The target is the GTA-gp10 family protein from Sphingomonadales.

Target sequence: MSDHPANAARGEHELKLGKTCYVLRPSYAAISAAEAKTGHSLMALLRLADASDLSLAHLGVVVAELIRAGAGKGDDLTAGVNAERIAELIFEEGMPHVMARVTICLLDAASGGRTATGEMKPVAEMAIS

Starting binder sequence: SEEAAEELEEARDELERKLEEVMDKYPNASKNPEDALKFQAEVQEIVAGFFHRLAEIEEKMQQ

The two are predicted to dock like this:
């Protein structure tokens, strides 16, 4: 259960696992935690995900961190999701679509142009008259 | 640069659009091994295309 729809302006993507549609947010905090817990750099995670070589355990860690970052204010249940339980849900849902969505989220994080919270930096062209 | 930021957002929008198209093409990829392989290959092509576009944007920024 997500308490808000995904906002593409903040790099958010939707992922349905079981009966719940989660919001994934590729914030600095989510990426930093995923790197620390998997032992892989962002670019290594991206390469592994793109090749469908990311382990289920690590996929669970990455997705859990993205879900935590996408949790709405006050949504403690979503903010506290457990990586092992997420991995179980991914196993049940099937890895191909989840892997593809994670790949896109990691690409978004790696391509730049966003703040640490995932928001797009302002387009300065709007200030030109 | 402002032009590079706009091109990057356009590239991200196209990437998302292409991913949705491939997911619609293979709705049963999670349950059908043959479809899973085709889905994976098409996603890899979309990702490779995005990286190529990123390289072009970055090259413009260095000029």

All structures and binding outcomes described here are computed predictions, with no experimental measurements behind them.

Mutant 1 puts phenylalanine in place of Glu6 and asparagine in place of Gln40 in the starting binder, and predicted affinity falls sharply. Originally, Glu6 on the binder's helix 1 rests against target Val123, while Gln40 on helix 2 hydrogen-bonds to the backbone of target Ala51 and touches Ser52. The shorter asparagine may not reach that backbone, but the mutant cannot be placed reliably on the target, so its contacts are unknown. The starting design remains the running best.

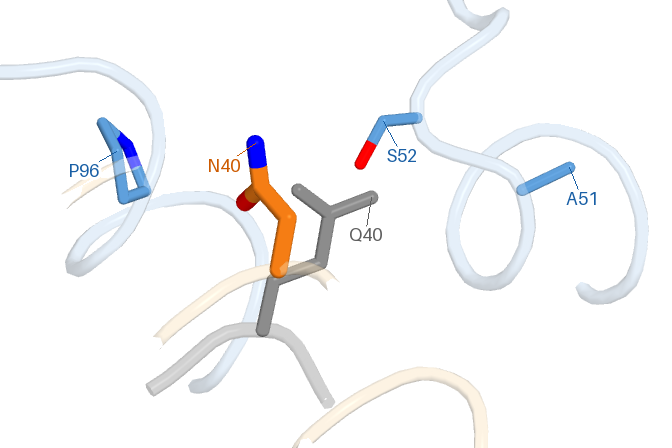
Asparagine in place of binder Gln40 near target Ala51, Ser52 and Pro96, with the old side chain gray, the new one orange and target residues blue. Here and below, any dashes link polar atoms that lie close in one sampled model; the discussion ignores those that don't recur across predictions.

Mutant 2 has aspartate in place of Glu6 and threonine in place of Phe39, a pair expected to hurt badly. The ring of Phe39, on binder helix 2, covers target Pro96, His97 and Ala100. A small, polar threonine probably cannot fill that space, although the modelled complex is uncertain and Asp6 may also contribute.

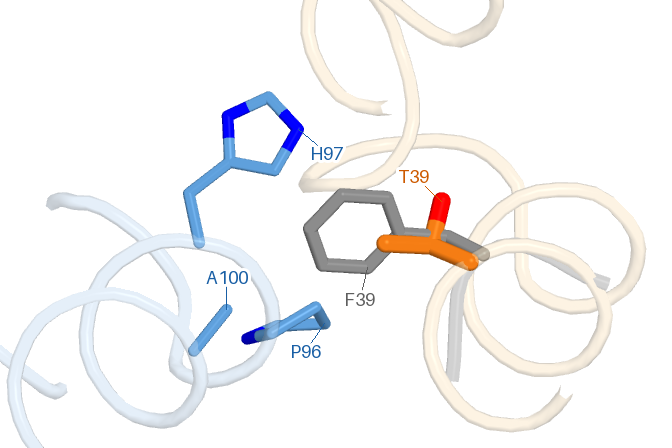
Threonine in place of binder Phe39, overlaid on the earlier design's pose, with target Pro96, His97 and Ala100.

With serine in place of Arg12 and methionine in place of Ser30, mutant 3 shows a large decrease in predicted affinity. Binder Arg12 forms a salt bridge with target Asp108 and hydrogen-bonds to Ser111 and the backbones of Asp108 and Gly112. Ser30, in the binder's loop, lies against target Gly94. Serine may leave a gap at position 12, or methionine may crowd the loop, but no dependable structure distinguishes these possibilities.

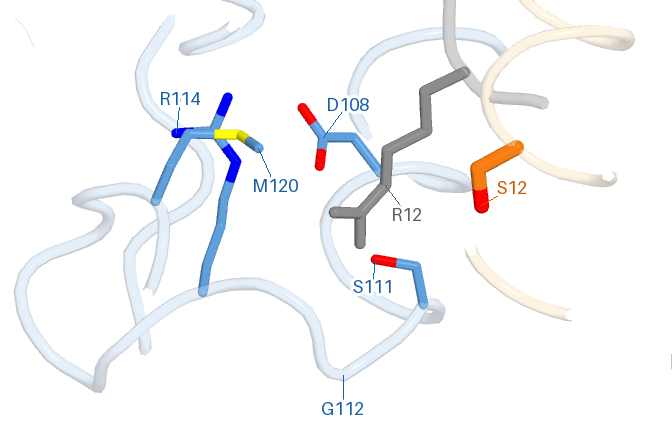
Serine in place of binder Arg12, with target Asp108, Ser111, Gly112 and Arg114.

Mutant 4 combines serine in place of Glu20 with glutamate in place of Gln40, and predicted affinity falls steeply. Serine cannot reproduce the salt bridge from binder Glu20 to target Arg101, and glutamate lacks the amide hydrogen that Gln40 offers to the backbone of target Ala51. Either loss could matter, though the mutant's placement is unresolved.

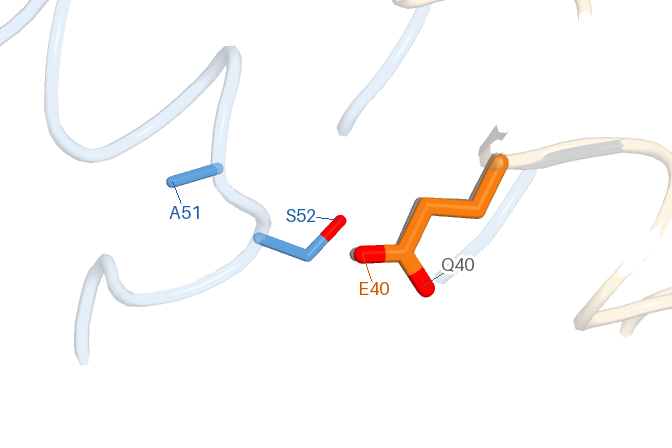
Glutamate in place of binder Gln40, superimposed on the earlier design's pose, with target Ala51 and Ser52.

Mutant 5 has leucine in place of Arg12 and valine in place of Glu16, and predicted affinity rises sharply. On binder helix 1, Leu12 gives up arginine's polar network and simply leans on target Asp108. Val16 loses glutamate's hydrogen bond to target His13 and salt bridge to Arg101, only grazing those residues and Ile104. Elsewhere, binder Ala29 gains contact with target Pro96, while binder Gln44 and Phe50 lose packing against target Asp50 and Ser111, respectively.

Nonpolar side chains may suit this surface because they cost less to remove from water, and leucine also eliminates a positive charge close to target Arg114. Neither mutation is tested alone, and both are carried forward in the new running best.

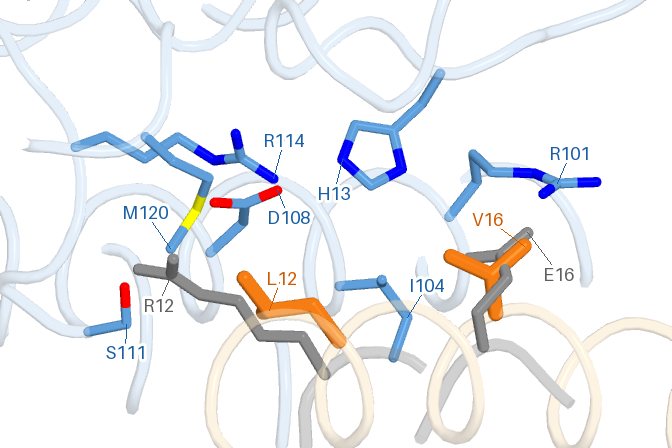
Leucine in place of binder Arg12 and valine in place of Glu16, with target His13, Arg101, Ile104, Asp108 and Arg114.

In mutant 6, lysine in place of Glu2 and leucine in place of Glu20 are expected to hurt severely. Binder Glu2 sits against target Val123, and binder Glu20 pairs with target Arg101. No trustworthy arrangement emerges for the mutant, but leucine cannot offer arginine a polar partner. The charge reversal at position 2 is another possible cause.

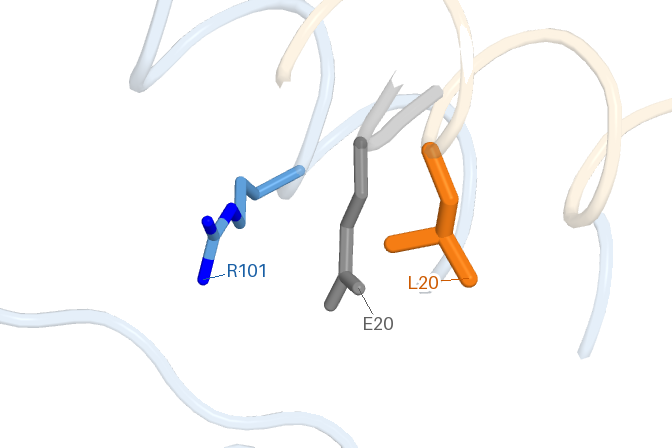
Leucine in place of binder Glu20, with target Arg101.

Mutant 7 carries valine in place of Leu19 and glutamine in place of Glu20, and predicted affinity is essentially unchanged. Binder Leu19 reaches target Ala100, Arg101 and Ile104, whereas valine retains only Ile104. Gln20 replaces the salt bridge to target Arg101 with a hydrogen bond. New packing of binder Met23 against target Ala100 and binder Gln44 against target Asp50 may offset these losses. The pair is not adopted.

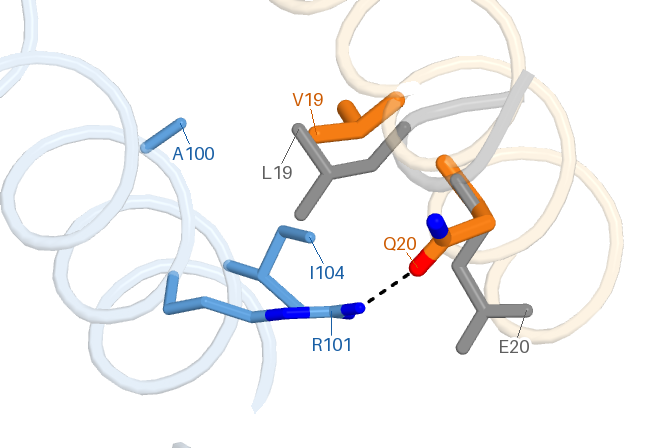
Valine in place of binder Leu19 and glutamine in place of Glu20, with target Ala100, Arg101 and Ile104.

For mutant 8, with lysine in place of Pro27 and aspartate in place of Gln40, predicted affinity decreases greatly. In the running best, binder Pro27 only brushes target His97, and binder Gln40 now makes marginal contact with target Ser52. Such light contacts do not explain the result, and the mutant's binding mode is uncertain. Losing proline's rigidity might loosen the binder's loop.

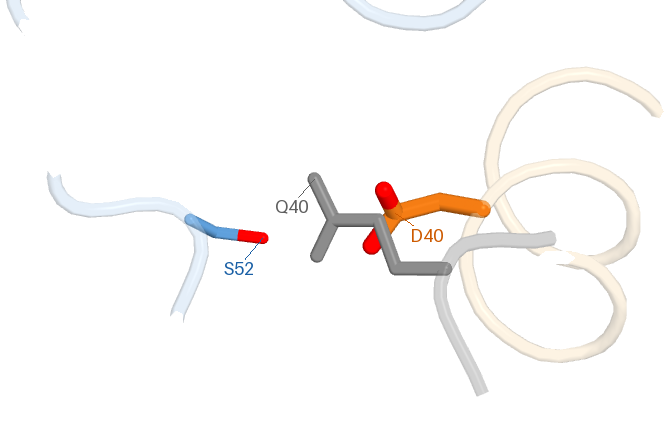
Aspartate in place of binder Gln40, with target Ser52.

Mutant 9 introduces glutamine in place of Glu9 and aspartate in place of Glu20, and predicted affinity increases. Gln9, on binder helix 1, keeps the contact with target Met120 and adds hydrogen bonds to target Arg114 and the backbone of Ala8. An amide can both donate and accept hydrogen bonds, which plausibly suits this site. Asp20 preserves the salt bridge to target Arg101 with a shorter side chain. Binder Ala5 and Val47 lose contact with target Met126 and Asp50, respectively. Both mutations join the running best, with their separate contributions unknown.

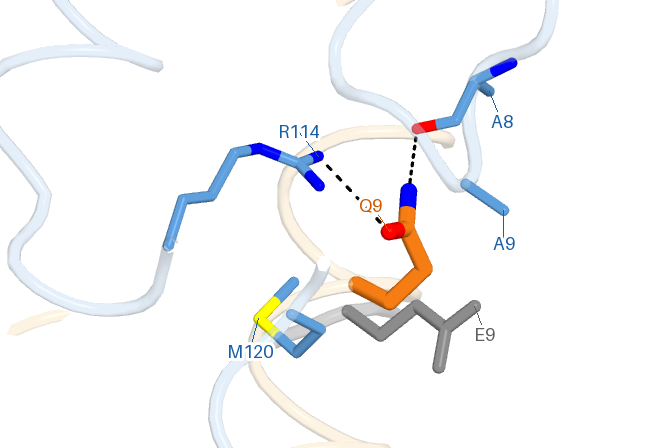
Glutamine in place of binder Glu9, with target Ala8, Ala9, Arg114 and Met120.

Valine in place of Glu2 and methionine in place of Gln40 give mutant 10, whose predicted affinity falls. Binder position 2 only skims target Val123 with either side chain, while Met40 sits more fully against target Ser52 than glutamine does. These contacts leave the decrease unexplained, although methionine may be a poor match for a small polar neighbour.

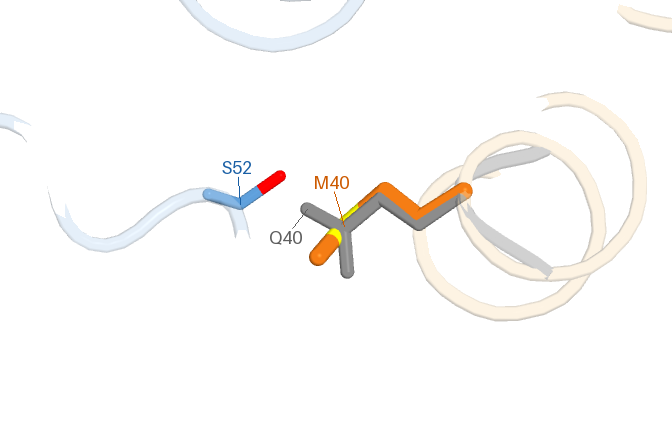
Methionine in place of binder Gln40, with target Ser52.

Mutant 11 has lysine in place of Leu8 and asparagine in place of Gln40, and predicted affinity falls by a wide margin. Leu8, on binder helix 1, nestles against target Ser111 and Met120, and lysine exchanges that packing for a hydrogen bond to the Ser111 backbone. Asn40 makes only glancing contact with target Ser52 and Pro96. Binder Ser30 gains a hydrogen bond to the backbone of target Glu93, but the new polar contacts may not repay the lost nonpolar packing.

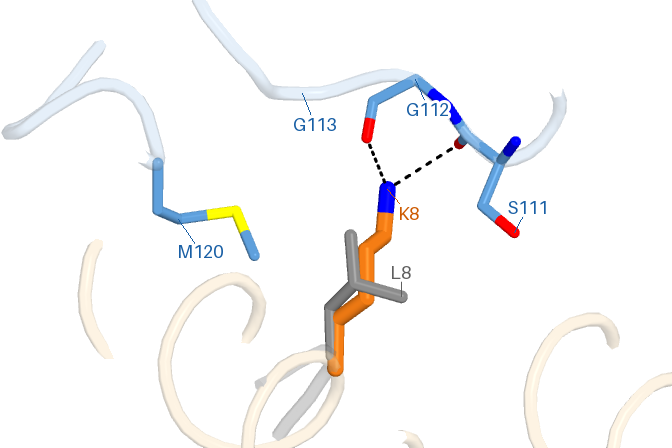
Lysine in place of binder Leu8, with target Ser111, Gly112, Gly113 and Met120.

In mutant 12, phenylalanine in place of Leu8 and isoleucine in place of Val16 are expected to hurt greatly. Phe8 retains leucine's partners, target Ser111 and Met120, and Ile16 engages target His13 more fully than valine does. The contacts give no clear reason for the loss, though the larger side chains may fit less comfortably.

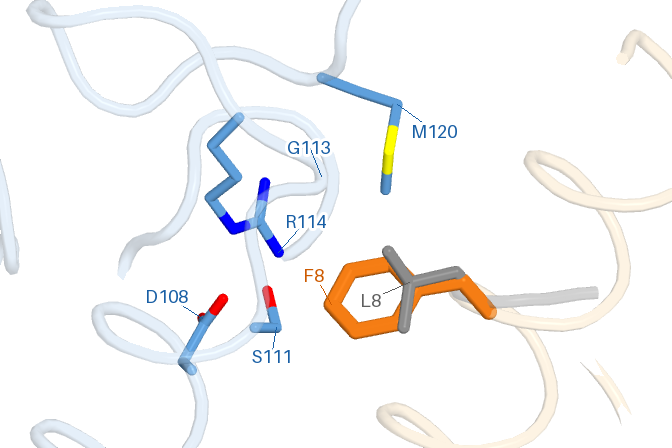
Phenylalanine in place of binder Leu8, with target Asp108, Ser111, Arg114 and Met120.

Mutant 13 pairs asparagine in place of Pro27 with tyrosine in place of Gln44, and predicted affinity decreases sharply. Gln44, on binder helix 2, hydrogen-bonds to the backbone of target Asp50. A bulky ring might disrupt that bond, and the binder's loop again loses its proline near target His97. The mutant complex is too uncertain to support either explanation directly.

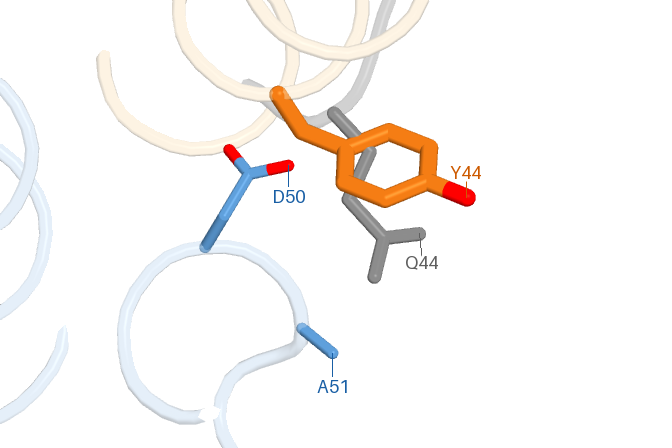
Tyrosine in place of binder Gln44, with target Asp50 and Ala51.

With aspartate in place of Pro27 and valine in place of Gln44, mutant 14 shows a steep fall in predicted affinity. The binder sits differently on the target, and its position 27 now brushes target Arg101 instead of His97. Val44 touches target Asp50, but its side chain cannot supply glutamine's hydrogen bond. That bond, the proline or both may help set the binder's orientation.

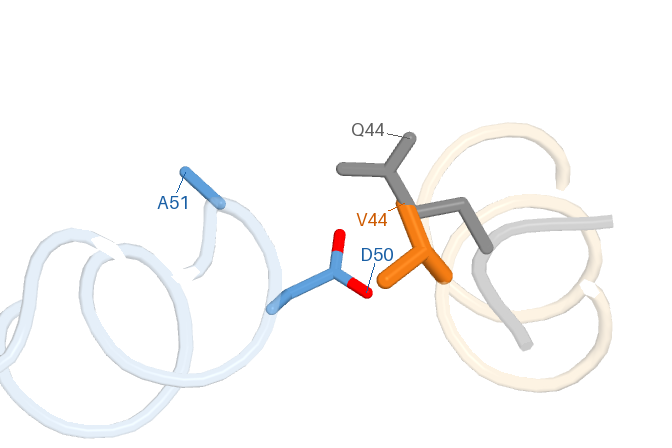
Valine in place of binder Gln44, with target Asp50 and Ala51.

Mutant 15 carries valine in place of Leu19 and glycine in place of Ser30, and predicted affinity rises. Val19 again keeps target Ile104 while releasing Ala100 and Arg101. Where Ser30 rests on target Gly94, Gly30 only skims Gly94 and Pro96. Meanwhile, binder Val16 settles against target Ile104 and binder Val47 regains target Asp50, suggesting that smaller residues let the helices seat better. Val19 also appears in the neutral mutant 7, so the gain may depend on glycine or on the changed background. Both mutations enter the running best.

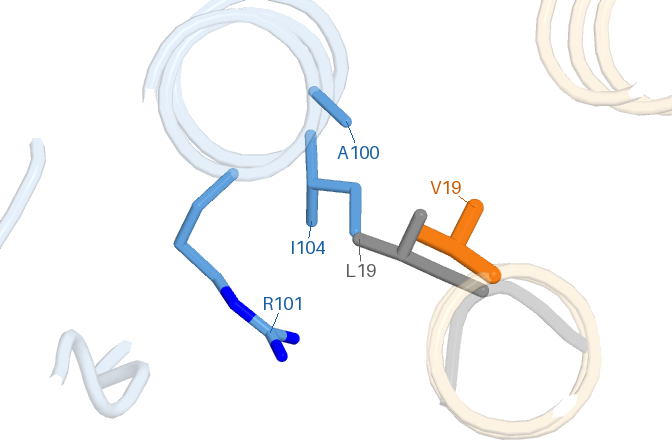
Valine in place of binder Leu19, with target Ala100, Arg101 and Ile104.

Tyrosine in place of Phe39 and valine in place of Met61, in mutant 16, are expected to hurt badly. Tyr39 still covers target Pro96, His97 and Ala100, but Val61, near the end of binder helix 2, loses methionine's contact with target Met126. Binder Met23 also separates from target Arg101, and the backbone of binder Tyr26 loses its hydrogen bond to target His97. The added hydroxyl may disturb this region, though the shorter residue at position 61 could matter as much.

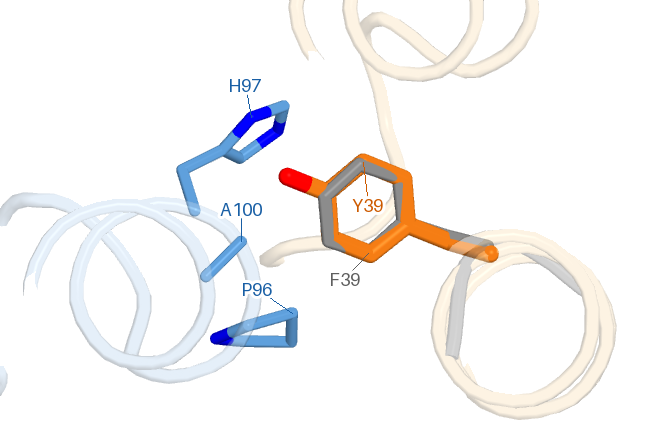
Tyrosine in place of binder Phe39, with target Pro96, His97 and Ala100.

Mutant 17 has isoleucine in place of Leu15 and glutamine in place of Val47, and predicted affinity decreases greatly. Both original residues contact target Leu107, one from each binder helix, and neither replacement does. Ile15 keeps target Ile104, while Gln47 hydrogen-bonds to target Asp50 and touches Thr103. Reduced nonpolar cover over Leu107 plausibly outweighs these contacts and a new one between binder Phe51 and target Leu46.

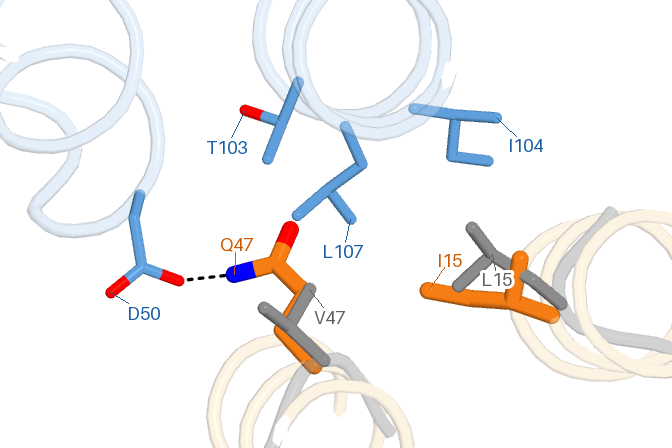
Glutamine in place of binder Val47 and isoleucine in place of Leu15, with target Asp50, Thr103, Ile104 and Leu107.

In mutant 18, isoleucine in place of Met23 and arginine in place of Gln44 leave predicted affinity about level. Ile23 keeps target His97 but loses Arg101. Arg44 forms a salt bridge with target Asp50, replacing glutamine's packing and hydrogen bond there, and binder Val47 loses its contact with the same residue. The gains and losses may cancel, and neither mutation is retained.

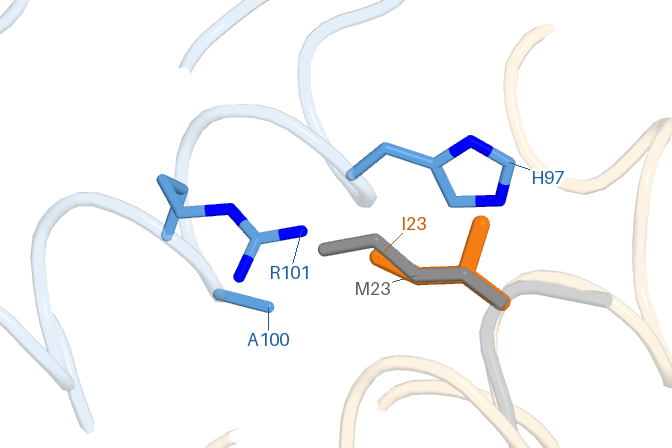
Isoleucine in place of binder Met23, with target His97, Ala100 and Arg101.

The best design overall is mutant 15, which differs from the start by Gln9, Leu12, Val16, Val19, Asp20 and Gly30. Its interface is modelled with confidence, and its predicted affinity is far above that of the starting binder.

Final binder sequence: SEEAAEELQEALDELVRKVDEVMDKYPNAGKNPEDALKFQAEVQEIVAGFFHRLAEIEEKMQQ

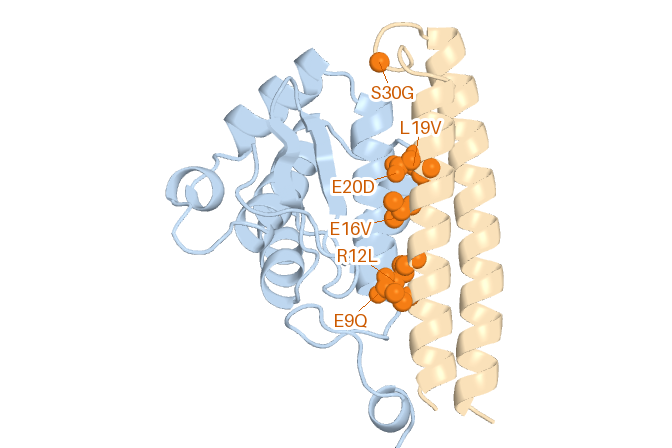
The whole final complex, with the target pale blue, the binder pale orange and side chains that differ from the start shown as orange spheres.

The predictions favor a binder that lays compact nonpolar side chains along the target helix running from Pro96 to Ser111. Binder Leu15, Val16 and Val19 surround target Ile104, while binder Leu15, Val47, Phe50 and Phe51 cover target Leu107. Binder Leu8 and Leu12 extend this surface at one end. At the other, binder Phe39 covers target Pro96, His97 and Ala100, alongside binder Met23 and a loop containing Pro27 and Gly30.

Around this core, the favored polar residues have specific partners: glutamine at binder position 9 for target Ala8 and Arg114, an acid at 20 for target Arg101, and glutamine at 44 for target Asp50. Glutamine at 20 and arginine at 44 keep those partners and appear tolerable. Binder Gln40 and Met61 remain against target Ser52 and Met126, respectively.

The predictions disfavor designs that uncover target Leu107, put lysine or phenylalanine at binder position 8, use serine or leucine at 20, use tyrosine or valine at 44, or replace binder Pro27, Phe39 or Gln40 with the residues tried. Because every mutant changes two positions, these individual preferences are inferences. Together, they suggest that well-fitted nonpolar packing does more for predicted affinity here than simply adding hydrogen bonds or salt bridges.